# Editing a nanobody against a DUF4279 domain-containing protein

The target, a DUF4279 domain-containing protein from Bacillota: MDNTNVLVDFRIIGDNYNIQEITDILLIKPSRYWKSGDDILQTGRKYDCTEWIFSTGYEETLDISTQIKKIKSIFLEKSNQLVSLREKYNLKYCIEIVIKIENNAVPAIYLDSEIINFAAIIGATFDFDTYINF

The starting nanobody, numbered sequentially along its chain: QVQLQESGGGLVQAGGSLRLSCAASGRTSIIFIMGWFRQAPGTEREFVAAIDRYDLDTYYADSVKGRFTISIDKAKNTVYLQMNSLKPEDTAVYYCAALLDRRLPADFDYWGQGTQVTVSS

Predicted starting complex, target first:
């Protein structure tokens, strides 16, 4: 029987930035990426922006902080690079928290001052996606 | 973590119909999208159809739009591909796939073993 799962993505969103440059400057390999204008499979549709995404993957937890800690350990030390990249390419940063609720077990949702300050420095938004699967 | 098992493939004459099934097992709660890909000999694997398990939005490749219908039985963790008006060009191994992300990428996270569909003229 599955339990509540949490995933956190760090998303770098822009029009026409160089994916490999992001990877090289941050020294972080993305979990997933696509470029503006790339085909979305064979649907006849194309991506309208470029995204570079690092994902923690899903973890069974009742506290989102355990997954946010992984993002902090990787990205906090990259604040200067992220600010510079944002200015160069007019990027948007998003910290996306995906919560898959099982058995009515809602996790603690807590953002400490460290992650809030980091997001403010780099200009990131938080986006919460919650799904209930009965 | 996730296992996918296809069934329902076979031989059919052009203009006919087949229904494919794909049952998911294991950690199915982390799946967002289930779908179908196909691969004919000497070609790259191509997207056919997908369905979001939560909002039930569907996606189809242009080549199958209007002929194929994807559906889901969420209680059984099973997706179906109803294939109508089949053409010899639909001949391929059909693979079930599962995606853990809501955003459709070029590639999916888990794959089945495949089921052969052969459409004779």
């Amino acid at each position: 029987m599955d339990n509540t799962n949490v995933l956190v993505d760090f998303r770098i969103i822009g029009d026409n930035y160089n994916i490999q440059e992001i990877t090289d400057i941050l020294l972080i390999k993305p979990s997933r990426y696509w470029k503006s204008g790339d085909d979305i499979l064979q649907t006849g549709r194309k991506y309208d922006c470029t995204e570079w995404i690092f994902s923690t993957g899903y973890e069974e937890t009742l506290d989102i902080s355990t997954q946010i800690k992984k993002i902090k350990s990787i990205f906090l030390e990259k604040s200067n690079q992220l600010v510079s990249l944002r200015e160069k390419y007019n990027l948007k940063y998003c910290i996306e928290i995906v919560i898959k609720i099982e058995n009515n077990a809602v996790p603690a949702i807590y953002l400490d001052s460290e992650i809030i300050n980091f997001a403010a420095i780099i200009g990131a938004t938080f986006d919460f996606d919650t799904y209930i699967n009965f | 973590q996730v296992q996918l098992q296809e069934s329902g493939g076979g031989l059919v004459q052009a203009g006919g119909s087949l229904r494919l099934s794909c049952a998911a097992s294991g950690r199915t709660s982390i799946i967002f999208i289930m779908g179908w890909f196909r691969q004919a000999p000497g070609t790259e694997r191509e997207f056919v159809a997908a369905i979001d398990r939560y909002d039930l939005d569907t996606y189809y490749a242009d080549s199958v739009k209007g002929r194929f219908t994807i559906s889901i039985d969420k209680a059984k963790n099973t997706v179906y591909l109803q294939m109508n008006s089949l053409k010899p060009e639909d001949t391929a191994v059909y693979y079930c796939a599962a995606l853990l992300d809501r955003r459709l990428p070029a590639d999916f996270d888990y794959w089945g073993q495949g089921t052969q569909v052969t459409v004779s003229s």

All structures and effects on binding below were computed, not measured, and may be mistaken.

1. The first candidate carried p.Leu99Ile in CDR3, where leucine only grazed the target's Arg32. It was predicted to bind much more weakly and was dropped. Isoleucine kept no consistent target contact, and the binder's Tyr54 lost its hydrogen bond to target Lys100. Branching nearer the backbone may have disturbed the shape of the loop.

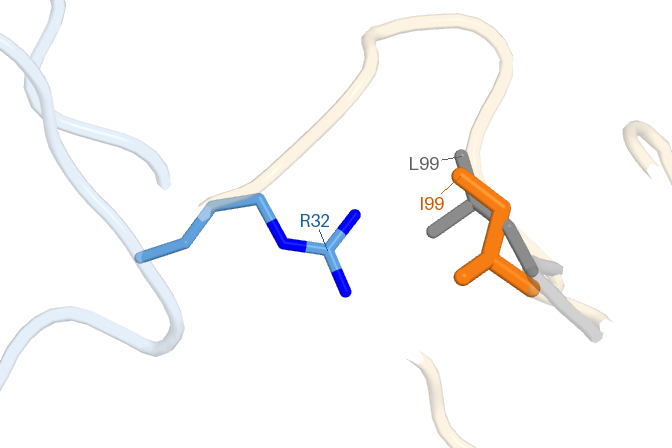
The p.Leu99Ile edit beside target Arg32, with the old side chain in gray, the new one in orange and target residues in blue. In every panel, a dashed line is a polar contact in that particular model; some don't hold up in repeat predictions, and the text doesn't count them.

2. In CDR1, p.Ser29Gly removed a side chain that hydrogen-bonded to target Asp2 and rested against Asp2 and Glu102; the serine's backbone bonded to Asp2 and Lys100. The edit was expected to enhance affinity, and this candidate became the running best. Glycine's backbone bonded to target Lys100 and Asn133, while the binder's Lys65 gained a hydrogen bond to the backbone of target Thr43. A small, flexible residue probably let the main chain settle more closely against the target.

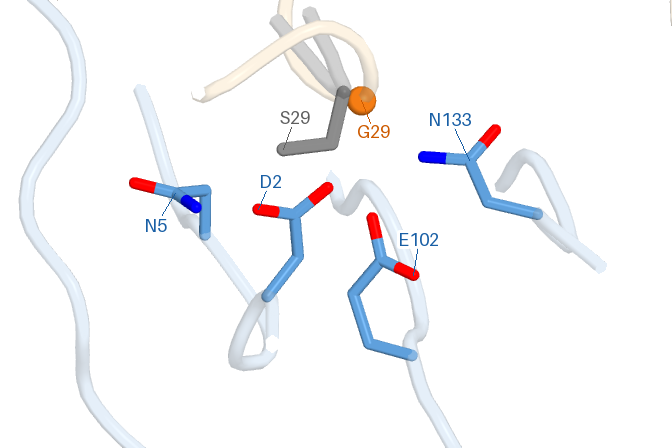
The p.Ser29Gly edit with target Asp2, Asn5, Glu102 and Asn133.

3. Next came p.Thr28Arg, at a CDR1 position in marginal contact with target Asp2. The calculation disfavored it, so threonine stayed. Arginine formed no salt bridge with Asp2, and in CDR3 the salt bridges from Arg102 to target Glu96 and from Asp109 to target Arg32 disappeared. These distant losses may have outweighed a few contacts gained elsewhere.

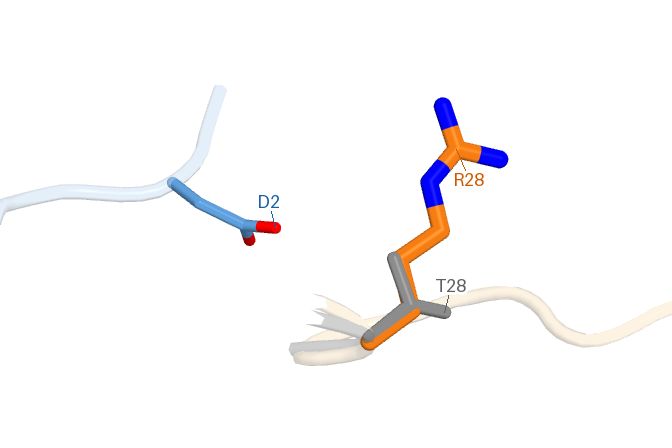
The p.Thr28Arg edit with target Asp2.

4. This candidate combined p.Ile30Gln and p.Arg102Gln. In CDR1, Ile30 had lain against target Asn5 and Tyr58; in CDR3, Arg102 had formed salt bridges with target Glu96 and Asp129. The pair was expected to reduce affinity greatly and was discarded. Gln30 hydrogen-bonded to target Asn5 and, through its backbone, Lys100, while Gln102 bonded to Glu96, Asp129 and Tyr131. The binder's Tyr54 lost its hold on target Lys100. Neutral hydrogen bonds were perhaps poor substitutes for nonpolar contact and charge pairing, though the cost could not be divided between the edits.

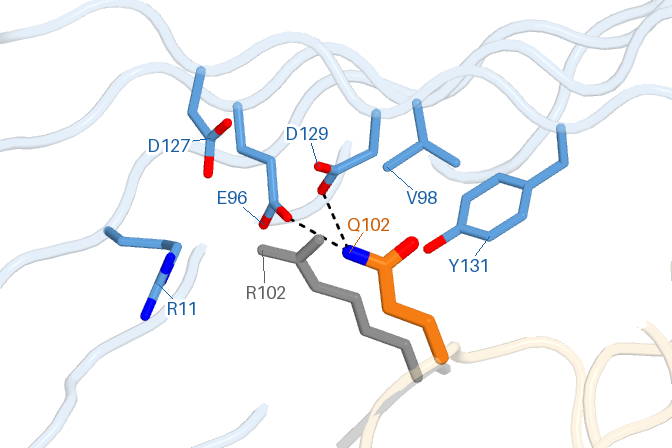
The p.Arg102Gln edit with target Arg11, Glu96, Val98, Asp127, Asp129 and Tyr131.

5. With p.Ile30Pro, the isoleucine against target Asn5 and Tyr58 was changed alone. The result was a far poorer predicted binder, and Ile30 was retained. Proline still met Tyr58 and gained a backbone hydrogen bond to target Lys100, but no longer lay against Asn5. The site seemed to favor a nonpolar side chain reaching both Asn5 and Tyr58, and proline's ring may also have constrained the loop.

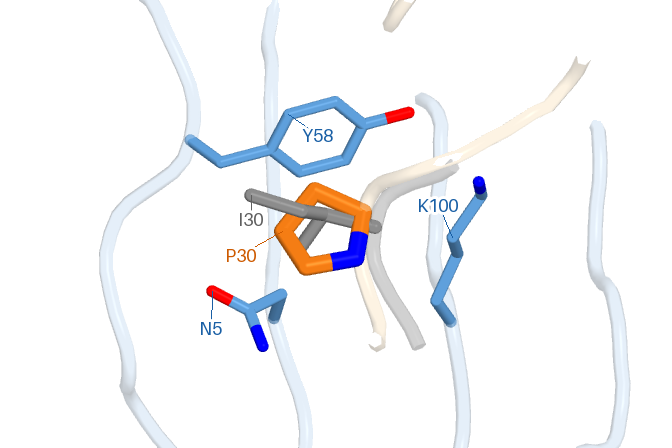
The p.Ile30Pro edit with target Asn5, Tyr58 and Lys100.

6. The edit p.Gly29Phe put an aromatic ring where glycine's backbone had bonded to target Lys100 and Asn133. It was strongly disfavored by the calculation and was not kept. The ring contacted target Asp2, Asn5 and Glu102, but the Asn133 bond vanished, as did the binder's contacts from Ile30 to Asn5 and from Tyr54 to Asn133. Bulk on this polar, acidic patch probably displaced the neighboring residues.

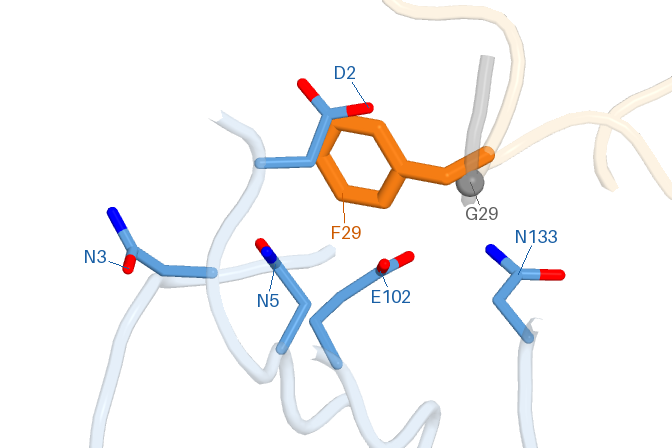
The p.Gly29Phe edit with target Asp2, Asn3, Asn5, Glu102 and Asn133.

7. Another candidate carried p.Leu99Gln, replacing the leucine at the fringe of target Arg32. This was expected to hurt binding, leaving the running best unchanged. Glutamine touched Arg32 just as lightly, while the binder's Pro105 lost contact with that residue and its Arg27 lost a salt bridge to target Glu60. Since isoleucine had also fared badly, leucine's particular shape may have supported CDR3; its direct contacts explained little.

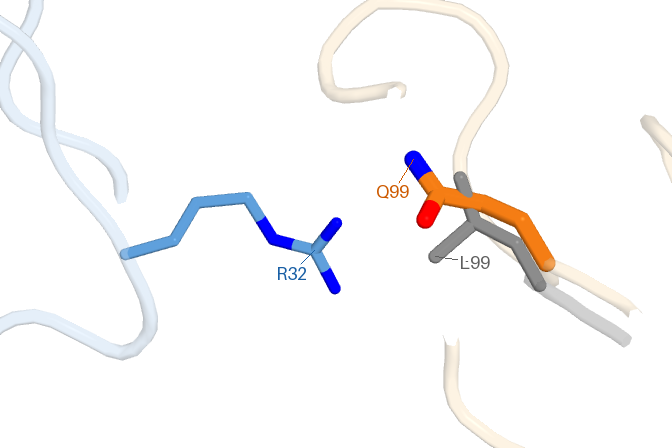
The p.Leu99Gln edit with target Arg32.

8. In CDR2, p.Tyr54Asn replaced a tyrosine that hydrogen-bonded to target Lys100 and Asn133 and lay against Lys100 and Tyr131. Predicted binding was much weaker, and tyrosine stayed. The candidate could not be placed reliably on the target, so its contacts were unknown. Asparagine can form hydrogen bonds, but it presumably lacked the reach and broad ring surface that this site favored.

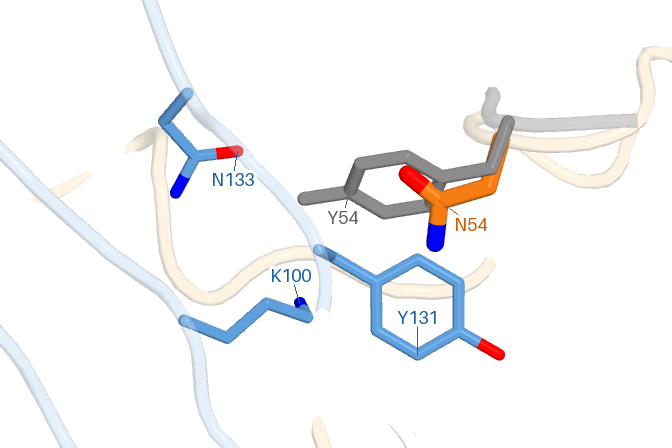
The p.Tyr54Asn variant laid onto the earlier design's pose, with target Lys100, Tyr131 and Asn133.

9. The CDR1 edit p.Phe32His changed a ring that sat against target Val98, Lys100 and Tyr131. This candidate was predicted to bind more tightly and became the running best. Histidine gave up Val98 but stayed against Tyr131 and hydrogen-bonded to Lys100, while the binder's Gly29 and Tyr54 lost their own bonds to that lysine. A polar ring probably suited a spot bordered by both an aromatic and a charged side chain.

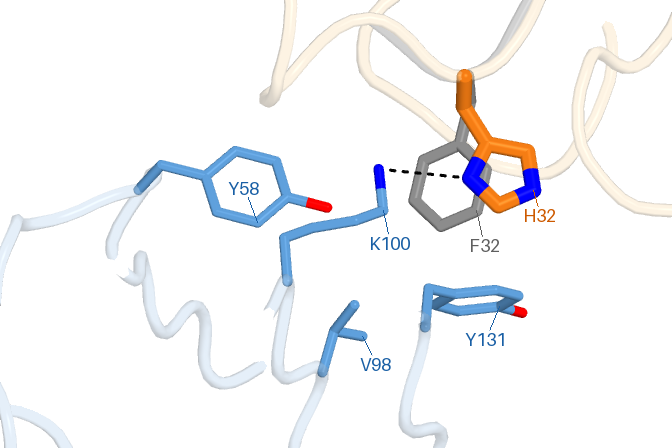
The p.Phe32His edit with target Tyr58, Val98, Lys100 and Tyr131.

10. With p.Arg27Lys, one positive residue replaced another in CDR1, where arginine had hydrogen-bonded to target Asn5. Predicted affinity was essentially unchanged, and arginine was kept. Lysine instead lay against target Glu60 and formed a salt bridge with it, apparently an even trade.

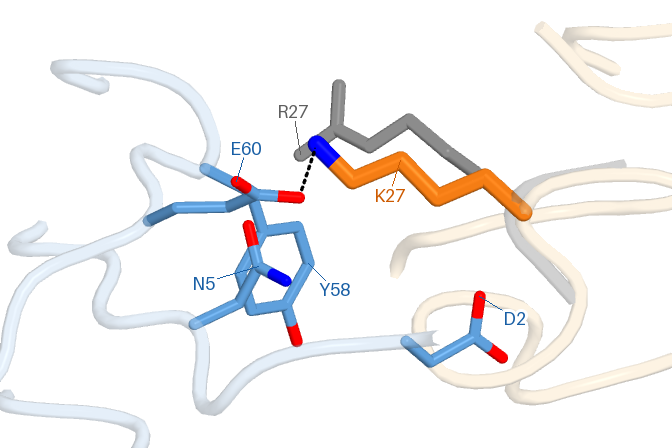
The p.Arg27Lys edit with target Asp2, Asn5, Tyr58 and Glu60.

11. In CDR3, p.Arg103Tyr replaced an arginine that formed salt bridges with target Asp9 and Glu96 and rested on Trp34, close to the like charge of target Arg11. The calculation rated the candidate about level with the running best, which stood. Tyrosine lay against Trp34 and Arg11 and hydrogen-bonded to the latter. These contacts, with relief from charge repulsion, may have offset the lost salt bridges.

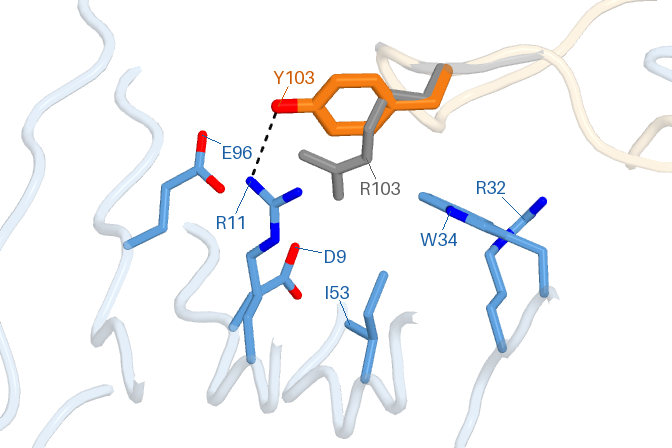
The p.Arg103Tyr edit with target Asp9, Arg11, Arg32, Trp34, Ile53 and Glu96.

12. The edits p.Arg102Ile and p.Phe108Glu came together in CDR3. Arg102 had paired with target Glu96 and Asp129 and lain along Val98 and Tyr131, whereas Phe108 only brushed target Leu41. A large reduction in affinity was expected, and neither edit was kept. Ile102 merely grazed Leu41, and Glu108 made only faint contact with target Arg32. Losing the arginine's charge and reach was a plausible cause, as in candidate 4, but the second edit could also have contributed.

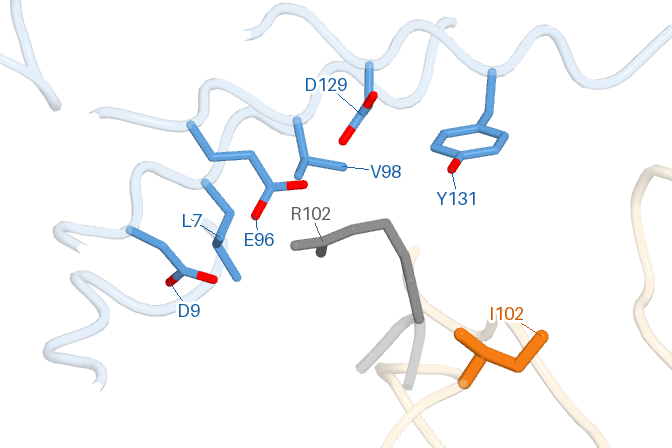
The p.Arg102Ile edit with target Leu7, Asp9, Glu96, Val98, Asp129 and Tyr131.

13. On its own, p.Phe108Tyr added a hydroxyl to the ring that brushed target Leu41. The candidate was a poorer predicted binder and was set aside. Tyrosine made the same slight contact, so the interface offered no explanation.

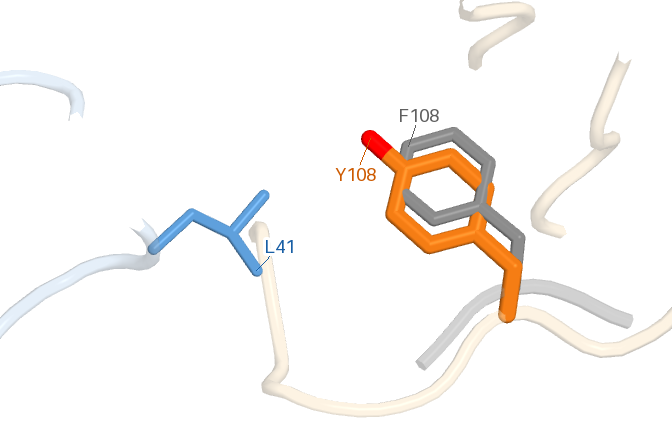
The p.Phe108Tyr edit with target Leu41.

14. This candidate joined p.Gly29Tyr with p.Arg103Trp. Glycine's backbone had bonded to target Asp2 and Asn133, while Arg103 had paired with target Asp9 and Glu96 and rested on Trp34 near Arg11. The calculation heavily disfavored the combination, and it was dropped. Tyr29 lost those backbone bonds, instead touching target Asp2 and Glu102 and hydrogen-bonding to Glu60. Trp103 lay against target Arg11, Trp34 and Ile53 without salt bridges. Candidates 6 and 11 made bulk at position 29 the likelier cause, although tryptophan was never tested alone.

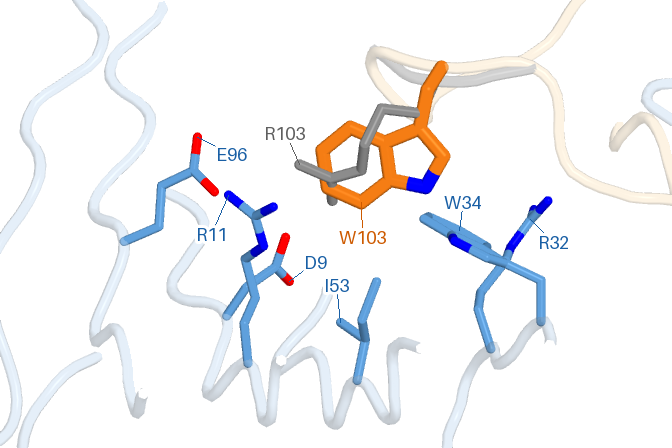
The p.Arg103Trp edit with target Asp9, Arg11, Arg32, Trp34, Ile53 and Glu96.

15. Adjacent CDR3 residues changed with p.Pro105Val and p.Ala106Pro. The proline had rested on target Arg32, and the alanine had scarcely reached target Leu41. The pair was expected to help binding and was carried forward as the running best. Val105 contacted both Arg32 and Trp34, and Pro106 settled against Leu41, although the binder's Arg103 lost its salt bridge to target Glu96. Fuller nonpolar contact probably accounted for the gain, which could not be credited to either edit alone.

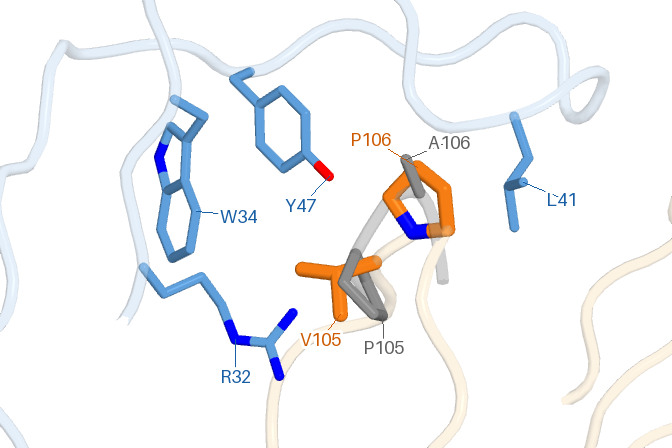
The p.Pro105Val and p.Ala106Pro edits with target Arg32, Trp34, Leu41 and Tyr47.

16. The edit p.Leu104Trp enlarged a CDR3 residue that nestled against target Ile40 and Leu41 and bonded through its backbone to Tyr47. It was predicted to weaken binding, so leucine stayed. Tryptophan kept the Leu41 and Tyr47 contacts but lost Ile40. The binder's Lys65 lost its bond to target Thr43, and its Arg103 traded target Glu51 for Glu96. The large, flat ring probably fitted this hydrophobic patch less well.

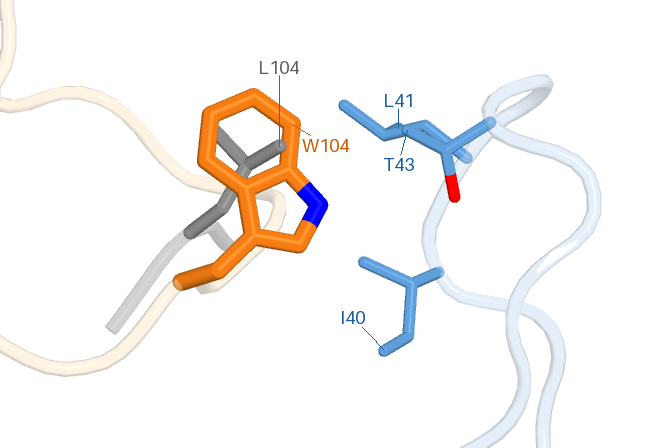
The p.Leu104Trp edit with target Ile40, Leu41 and Thr43.

The best design overall was candidate 15, carrying p.Ser29Gly, p.Phe32His, p.Pro105Val and p.Ala106Pro. It was a far better predicted binder than the starting nanobody, with a confidently modelled interface.

Its sequence: QVQLQESGGGLVQAGGSLRLSCAASGRTGIIHIMGWFRQAPGTEREFVAAIDRYDLDTYYADSVKGRFTISIDKAKNTVYLQMNSLKPEDTAVYYCAALLDRRLVPDFDYWGQGTQVTVSS

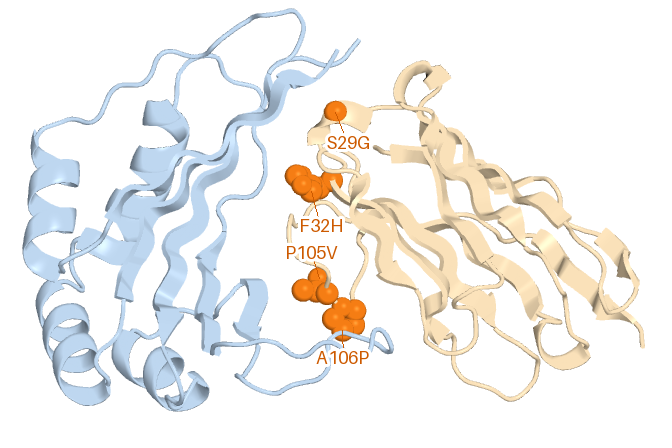
The whole final complex, with the target in pale blue, the binder in pale orange and the side chains that differ from the start as orange spheres.

Around the target's Lys100, Tyr131 and Asn133, the predictions favored rings that also hydrogen-bond: histidine at binder position 32 and tyrosine at 54. Beside these, they favored glycine at 29, with its backbone bonding to target Asp2 and Asn133, and isoleucine at 30, against target Asn5 and Tyr58.

The target's acidic Asp9, Glu96 and Asp129 appeared to suit a long, positive side chain at binder position 102, though that arginine was only ever replaced alongside another edit. Position 103, facing mixed charges and target Trp34, accepted arginine or tyrosine. The binder's Asp101 paired with target Arg32, and moderately sized nonpolar residues were favored nearby: Leu104 against target Ile40 and Leu41, and Val105 and Pro106, as a pair, across Arg32, Trp34 and Leu41. The framework's Phe47, Asp62 and Lys65 met the target loop from Leu41 to Thr43, but were never varied.

The predictions argued against bulk at binder positions 29 and 104, arginine at 28, proline at 30 and a short side chain at 54. They also favored keeping Leu99 and Phe108, whose replacement was costly even though both hardly met the target.